User: The target is a type II toxin-antitoxin system VapC family toxin from Moraxella.

Target sequence: MKTPILLDSNIIIYTTNPEYGFLFEKLKPYQLSASKVSVIEVLGFHQLEPIDKTEYELFFNEIQLYDIDDKIIQKATEFRQAKKMSLGDAIILATAVIYQLPLMTRNTKDFEWIDDLTIINPFNVQ

Starting nanobody, numbered sequentially: QVQLQESGGGLVQPGGSLRLSCAASGSIGSNYYMGWYRQAPGKQREPVAISLSADSAEYAEPVKGRFTISRDNAQNKVYLQMNSLKPEDTAVYYCWLREIGMIVRSWGQGTQVTVSS

Here is the predicted structure of the unmutated complex.
Amino acid sequence: MKTPILLDSNIIIYTTNPEYGFLFEKLKPYQLSASKVSVIEVLGFHQLEPIDKTEYELFFNEIQLYDIDDKIIQKATEFRQAKKMSLGDAIILATAVIYQLPLMTRNTKDFEWIDDLTIINPFNVQ
Amino acid sequence: QVQLQESGGGLVQPGGSLRLSCAASGSIGSNYYMGWYRQAPGKQREPVAISLSADSAEYAEPVKGRFTISRDNAQNKVYLQMNSLKPEDTAVYYCWLREIGMIVRSWGQGTQVTVSS
Repeated sequence: MKTPILLDSNIIIYTTNPEYGFLFEKLKPYQLSASKVSVIEVLGFHQLEPIDKTEYELFFNEIQLYDIDDKIIQKATEFRQAKKMSLGDAIILATAVIYQLPLMTRNTKDFEWIDDLTIINPFNVQ
Repeated sequence: QVQLQESGGGLVQPGGSLRLSCAASGSIGSNYYMGWYRQAPGKQREPVAISLSADSAEYAEPVKGRFTISRDNAQNKVYLQMNSLKPEDTAVYYCWLREIGMIVRSWGQGTQVTVSS
């Protein structure tokens, strides 16, 4: 049984970059998931090449996606009232907290203010 | 782990043709995607083509109509037929493979294609 984990949008973007091939071994142990806000952030990039878009769509069809439902909206609203953060980050953080998921992100400082959240940076050597 | 080996690169004049081959070996699942990326010196890497299935492929706009990707599922090989080559096609061409259920691609070491008169 693989450990569930929530990916931020940037981790997903890195998967098509050959320079980040090492991510294969870092991600392999986990059951991967993402918020539907990441679908908007990744597929909505105005300069996204069509082949890259196809690959991200295939990826999103292969993982668990969490809806942005009323409980996520309420929690994300609370987080934005508590600390300045982007809409996307607040929704991702709310998803991680509500579903008790570890969060994989390269930018740990944006999320480390939350107690009891496990944050994994796959770019750290461990 | 999957190991990928490209071949078929080389020097060719403008308007010429090359056929690249990529062989996958090692522990491979039954379902996977394969494709090609390229990187010219001093430029960002870019996608070239993806084989979605034996009968389905997509191409980057600069290569549409000139390049054809095909696969041999029995031998776990993918090919890139490159016709009407232009100097701007000069790059290292990388094969990649992604098994369905895996998020990250396996990459080959690349093969050089040079289009010059």

Advisor: All structures and outcomes here are computational predictions, not experimental measurements.

User: What does G101W do in the first trial?

Advisor: It is computed to be unfavorable. Gly101 in the binder's CDR3 only grazes target Glu62, and the variant has no reliable pose. The loop may need glycine's flexibility or lack room for tryptophan.

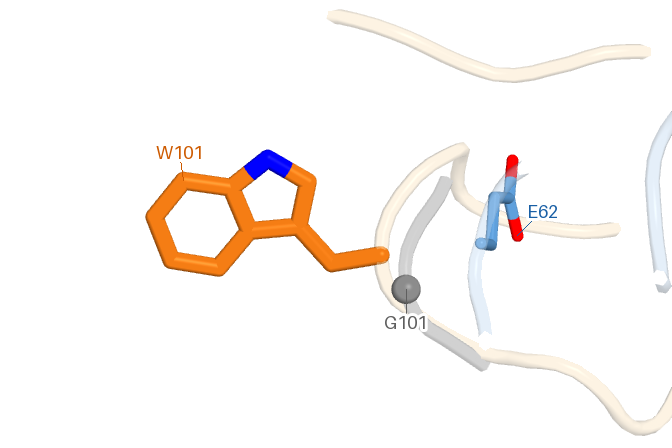
G101W near target Glu62, with the old residue gray, the new orange and the target blue. These views use one predicted model apiece and draw its polar contacts as dashes; the text follows the consensus of the predictions, so the two can differ.

User: And I50H, in CDR2?

Advisor: Predicted affinity is lower. Ile50 rests against target Ile51 and Glu55. The variant cannot be placed confidently, but a polar ring plausibly suits that spot less than a branched hydrocarbon.

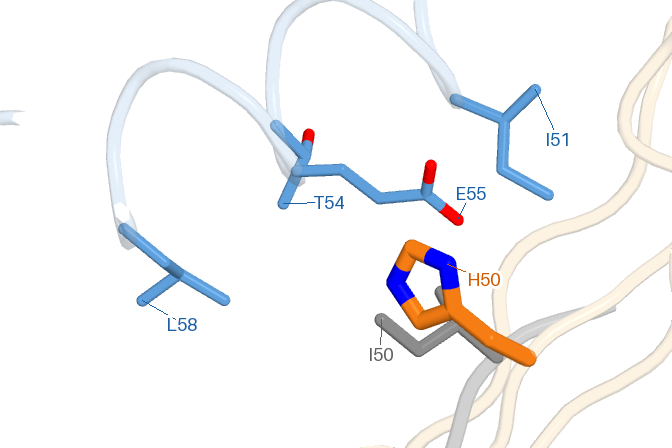
I50H with target Ile51, Thr54, Glu55 and Leu58.

User: How does V104P fare?

Advisor: It comes out behind in the prediction. Val104 in CDR3 contacts target Leu23 and Phe24. Proline restricts the backbone and could distort the loop, though its placement is uncertain.

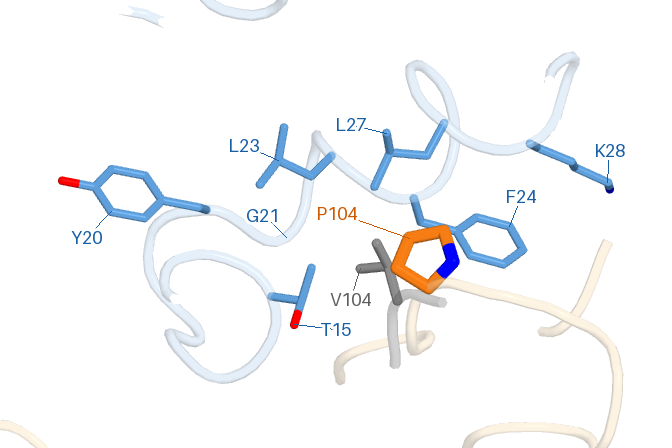
V104P near target Leu23, Phe24 and Leu27.

User: What about E58M, W96H, V104Y and R105Q together?

Advisor: The set is predicted to destabilize the complex. Binder Glu58 hydrogen-bonds to target Thr54, while Trp96 and Arg105 both meet target Glu55, the arginine through a salt bridge. Losing that charge may hurt, but without a dependable pose or separate variants, no substitution can be blamed.

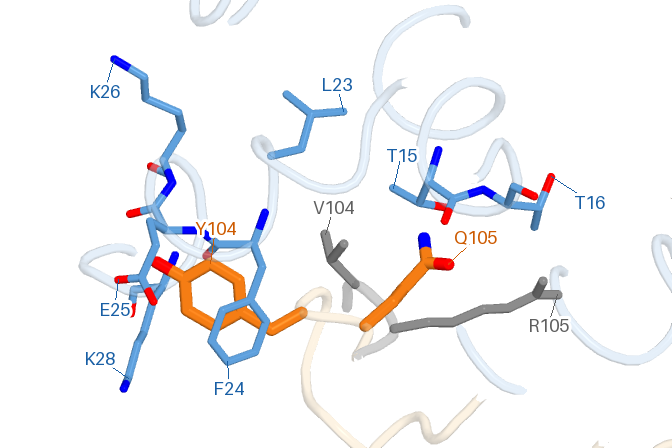
V104Y and R105Q laid onto the earlier pose, near target Thr16, Leu23 and Phe24.

User: What happens with Y59W?

Advisor: It is computed to be unfavorable. Tyr59 in CDR2 only brushes target Ile51, and the new pose is unresolved, so the contacts don't explain this.

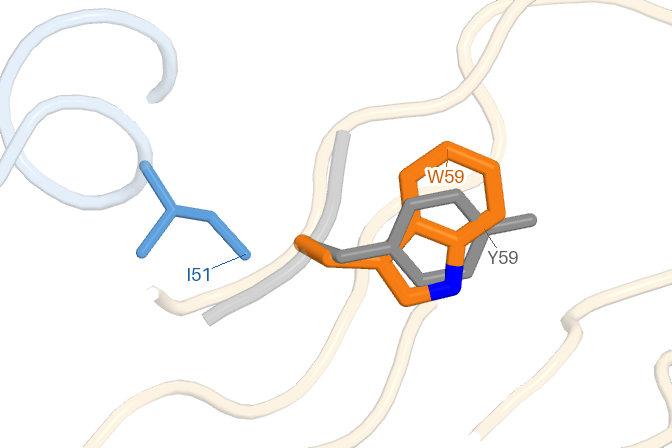
Y59W beside target Ile51.

User: And E58D, M102L, I103L and V104L?

Advisor: Predicted affinity is lower. Binder residues 102 to 104 cover a hydrophobic target patch including Phe24, Leu27 and Phe59. The variant lacks a clear pose. These substitutions preserve chemical character, so shape or reach may matter, either there or at binder position 58.

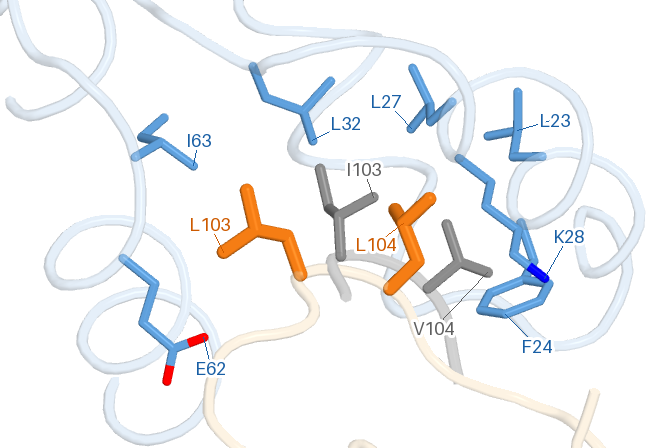
I103L and V104L near target Phe24, Leu27 and Leu32.

User: What does I50T do?

Advisor: It comes out behind in the prediction. Threonine keeps isoleucine's branching but is smaller and more polar, so it probably covers target Ile51 less well. Its own contacts are uncertain.

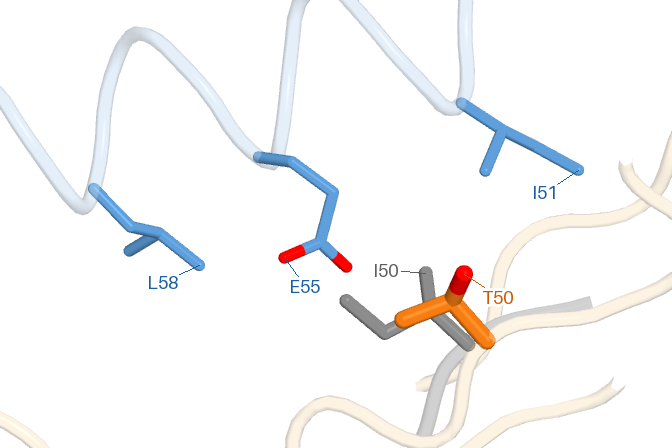
I50T with target Ile51, Glu55 and Leu58.

User: And I100N, in CDR3?

Advisor: This substitution is predicted to destabilize the complex. Ile100 leans on target Glu62, and asparagine yields no trustworthy pose. That contact alone offers no clear reason.

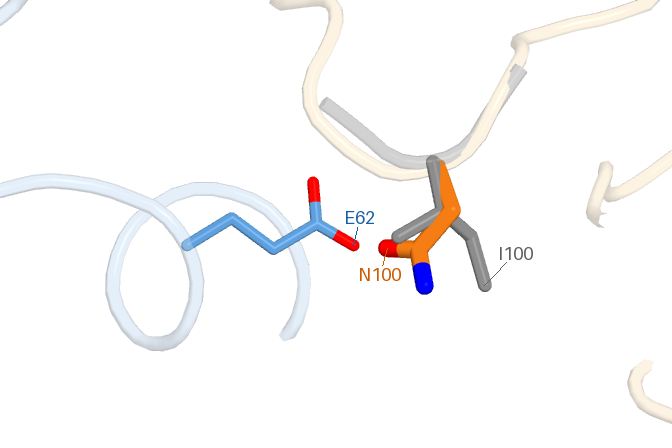
I100N beside target Glu62.

User: How about I50V, L52D, Y59T and V104N?

Advisor: The combination is computed to be unfavorable, so the starting design remains the running best. It trims nonpolar surface facing target Ile51, Leu58 and Phe24, and adds an acid against an acidic face. Either could contribute, but no convincing pose emerges.

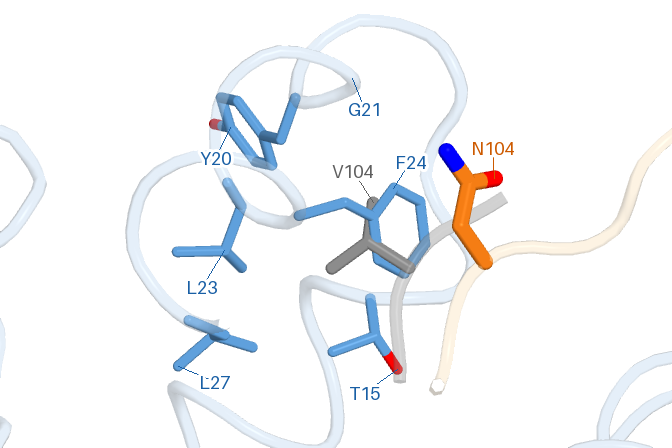
V104N near target Leu23, Phe24 and Leu27.

User: What does M102S do?

Advisor: Predicted affinity is higher, and this becomes the running best. Met102 in CDR3 lies against target Phe24, whereas serine only skims Phe24, Phe59 and Glu62. Lighter contact doesn't itself explain the gain; perhaps a small residue lets the loop settle better.

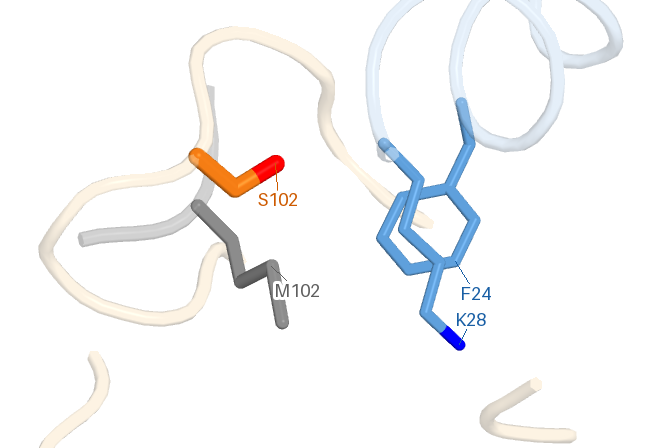
M102S with target Phe24 and Lys28.

User: Building on that, what about L52H and I103N?

Advisor: The pair comes out far behind in the prediction. Binder Leu52 touches target Thr54, and Ile103 nestles among target Ile12, Thr15, Leu27, Leu32 and Phe59. Burying a polar amide there is probably costly, though the pose is uncertain and His52 may share responsibility.

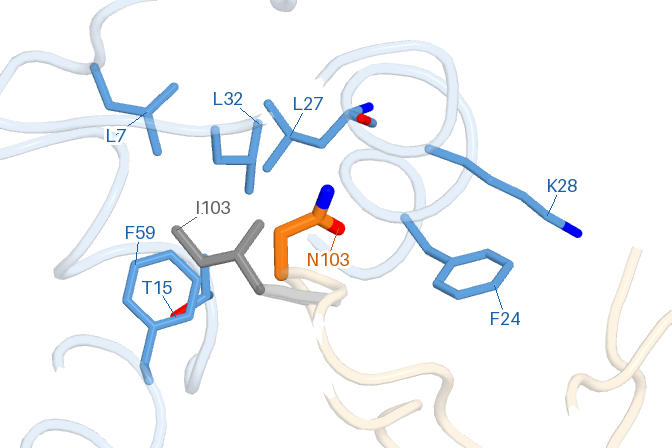
I103N among target Thr15, Leu27, Leu32 and Phe59.

User: And Y33E with E58V?

Advisor: Predicted affinity is much lower. Tyr33 in CDR1 sits on target Leu58, and binder Glu58 hydrogen-bonds to target Thr54. Valine's side chain cannot make that bond, and Glu33 might repel nearby target glutamates, although no reliable pose confirms this.

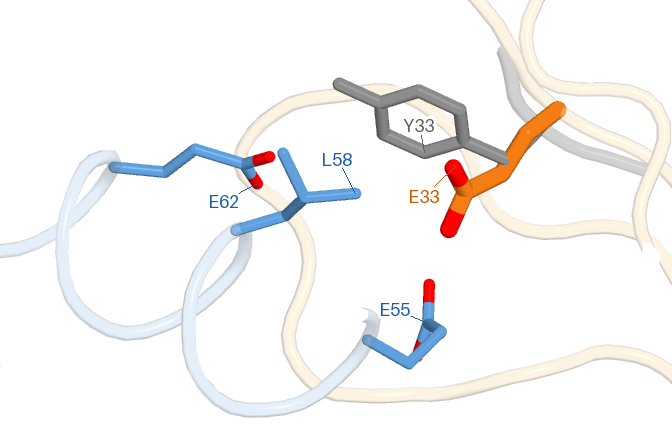
Y33E laid onto the earlier pose, with target Glu55, Leu58 and Glu62.

User: What happens with V104Y and R105K?

Advisor: They are predicted to stabilize the complex greatly, and both join Ser102 in the running best. Tyr104 keeps valine's contact with target Phe24 and reaches Lys28, giving up Thr15, Leu23 and Leu27. Lys105 retains the salt bridge to target Glu55 but leaves Thr16.

CDR2 contacts also shift: Ile50 gains target Thr54, and Glu58 trades its hydrogen bond for contact with target Pro50 and Ile51. Neither substitution earns sole credit. Tyr104 also appears in the unfavorable set containing R105Q, so its companions seem to matter.

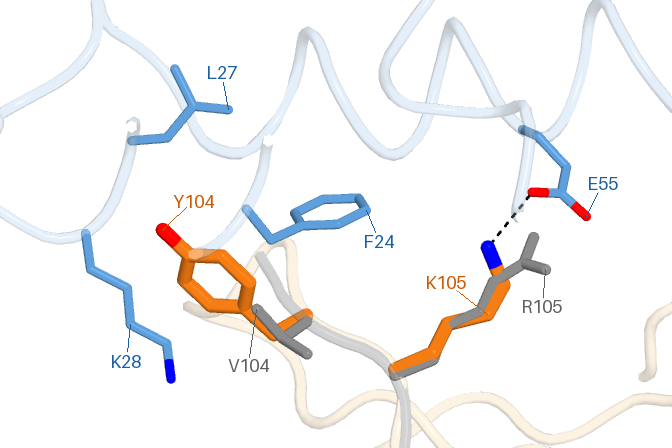
V104Y and R105K near target Phe24, Lys28 and Glu55, with the old binder laid onto the new pose.

User: How do E58W, R98M, S102R and Y104E fare?

Advisor: They are computed to be strongly unfavorable. Binder Arg98 forms a salt bridge with target Glu62 and a hydrogen bond to the Leu58 backbone, neither of which methionine's side chain can replace. Glu104 might also repel target Glu25. With the pose undetermined, added bulk at 58 and 102 is suspect too.

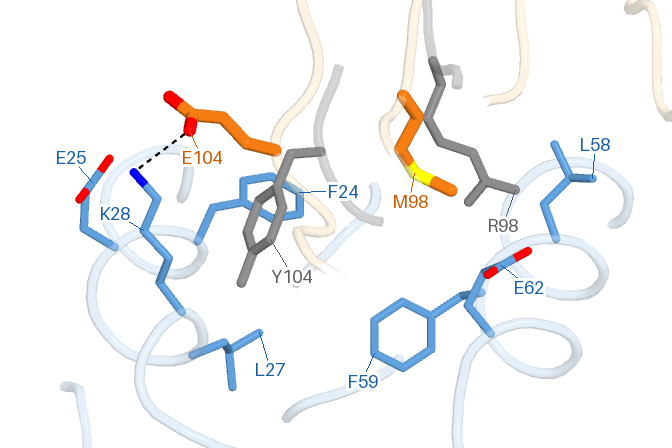
Y104E and R98M near target Phe24, Glu25, Leu58 and Glu62.

User: What about E58T, E99N, I100A and Y104R?

Advisor: This set comes out ahead in the prediction and becomes the running best. Arg104 keeps contact with target Phe24, leaves Lys28 and forms a salt bridge with Glu25. Thr58 still meets target Pro50 and Ile51, position 99 still lacks a steady partner, and Ala100, like isoleucine, grazes target Glu62. The new bridge and the removal of two acids plausibly suit this acidic surface, though neither effect is isolated.

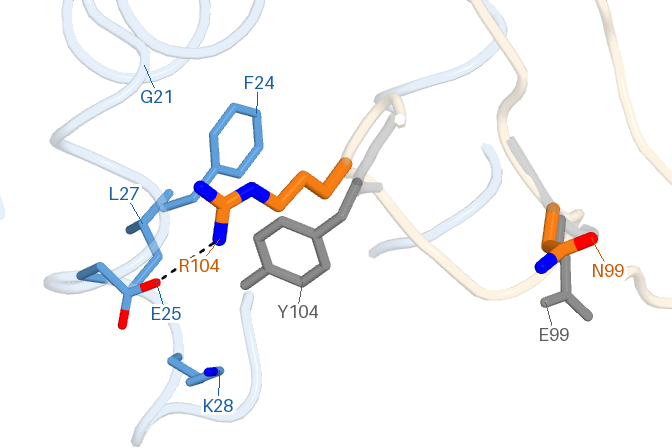
Y104R and E99N, with target Phe24, Glu25 and Lys28.

User: And I50L, T58M, Y59W and R104V?

Advisor: Predicted affinity is lower. Val104 touches target Lys28 but loses Phe24 and the Glu25 bridge. Leu50 loses target Glu55, Met58 adds Thr54, and Trp59 merely brushes Ile51. Elsewhere, binder Pro47 and Trp96 gain contacts, while Leu52 loses its packing and Arg98 its hydrogen bond to the target backbone. The losses apparently outweigh the gains.

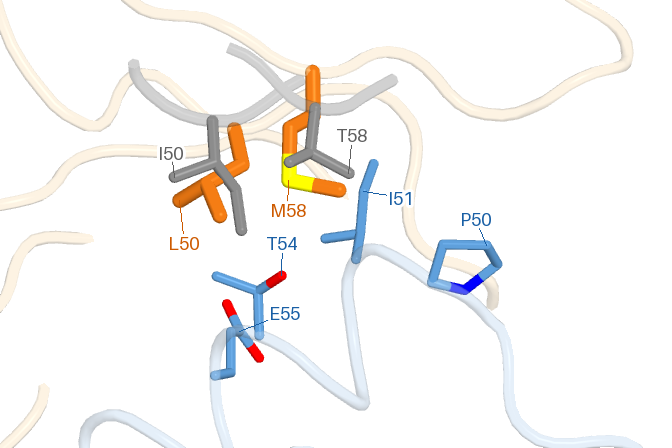
T58M and I50L with target Pro50, Ile51, Thr54 and Glu55.

User: What does K105V do?

Advisor: It is predicted to destabilize the complex severely. Lys105 pairs with target Glu55, which short, uncharged valine cannot do. The variant has no settled pose, but this lone substitution suggests the salt bridge is important.

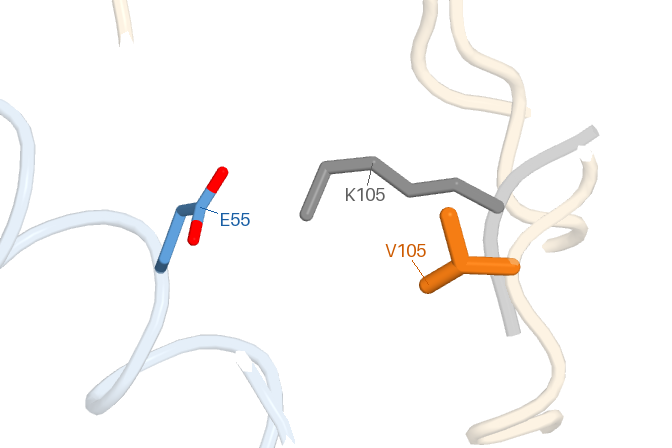
K105V beside target Glu55.

User: Which design is best overall?

Advisor: The one carrying E58T, E99N, I100A, M102S, V104R and R105K, whose predicted affinity is far higher than the starting design's.

Its sequence: QVQLQESGGGLVQPGGSLRLSCAASGSIGSNYYMGWYRQAPGKQREPVAISLSADSATYAEPVKGRFTISRDNAQNKVYLQMNSLKPEDTAVYYCWLRNAGSIRKSWGQGTQVTVSS

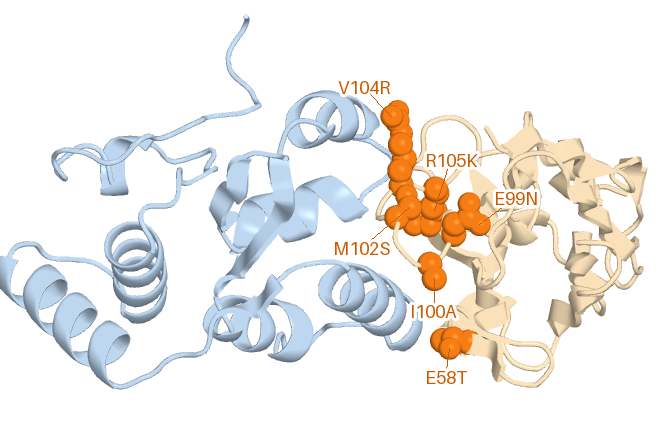
The final complex, with the target pale blue, the binder pale orange and changed side chains as orange spheres.

User: What does this target want from a binder?

Advisor: The predictions favor a positively charged CDR3 facing the target's glutamates: Arg98 with Glu62, Arg104 with Glu25 and Lys105 with Glu55. Within that loop, they favor Gly101, whose backbone hydrogen-bonds to target Glu62, a small serine at 102, and hydrophobic Ile103 against target Phe24 and Phe59.

Along the target helix bearing Ile51, Thr54 and Leu58, they favor largely nonpolar packing from binder Tyr33, Ile50 and Leu52, with Thr58 alongside. The framework contributes too: Tyr37 hydrogen-bonds to target Glu55 and, with Arg45 and Trp107, surrounds target Pro18.

The predictions disfavor polar residues at binder position 50, tryptophan at 59 or 101, asparagine at 100, proline at 104 and especially loss of the charge at 105. Less certainly, because the evidence comes from combined substitutions, they disfavor a polar residue at 103, removing Arg98, and acids at 33, 52 or 104.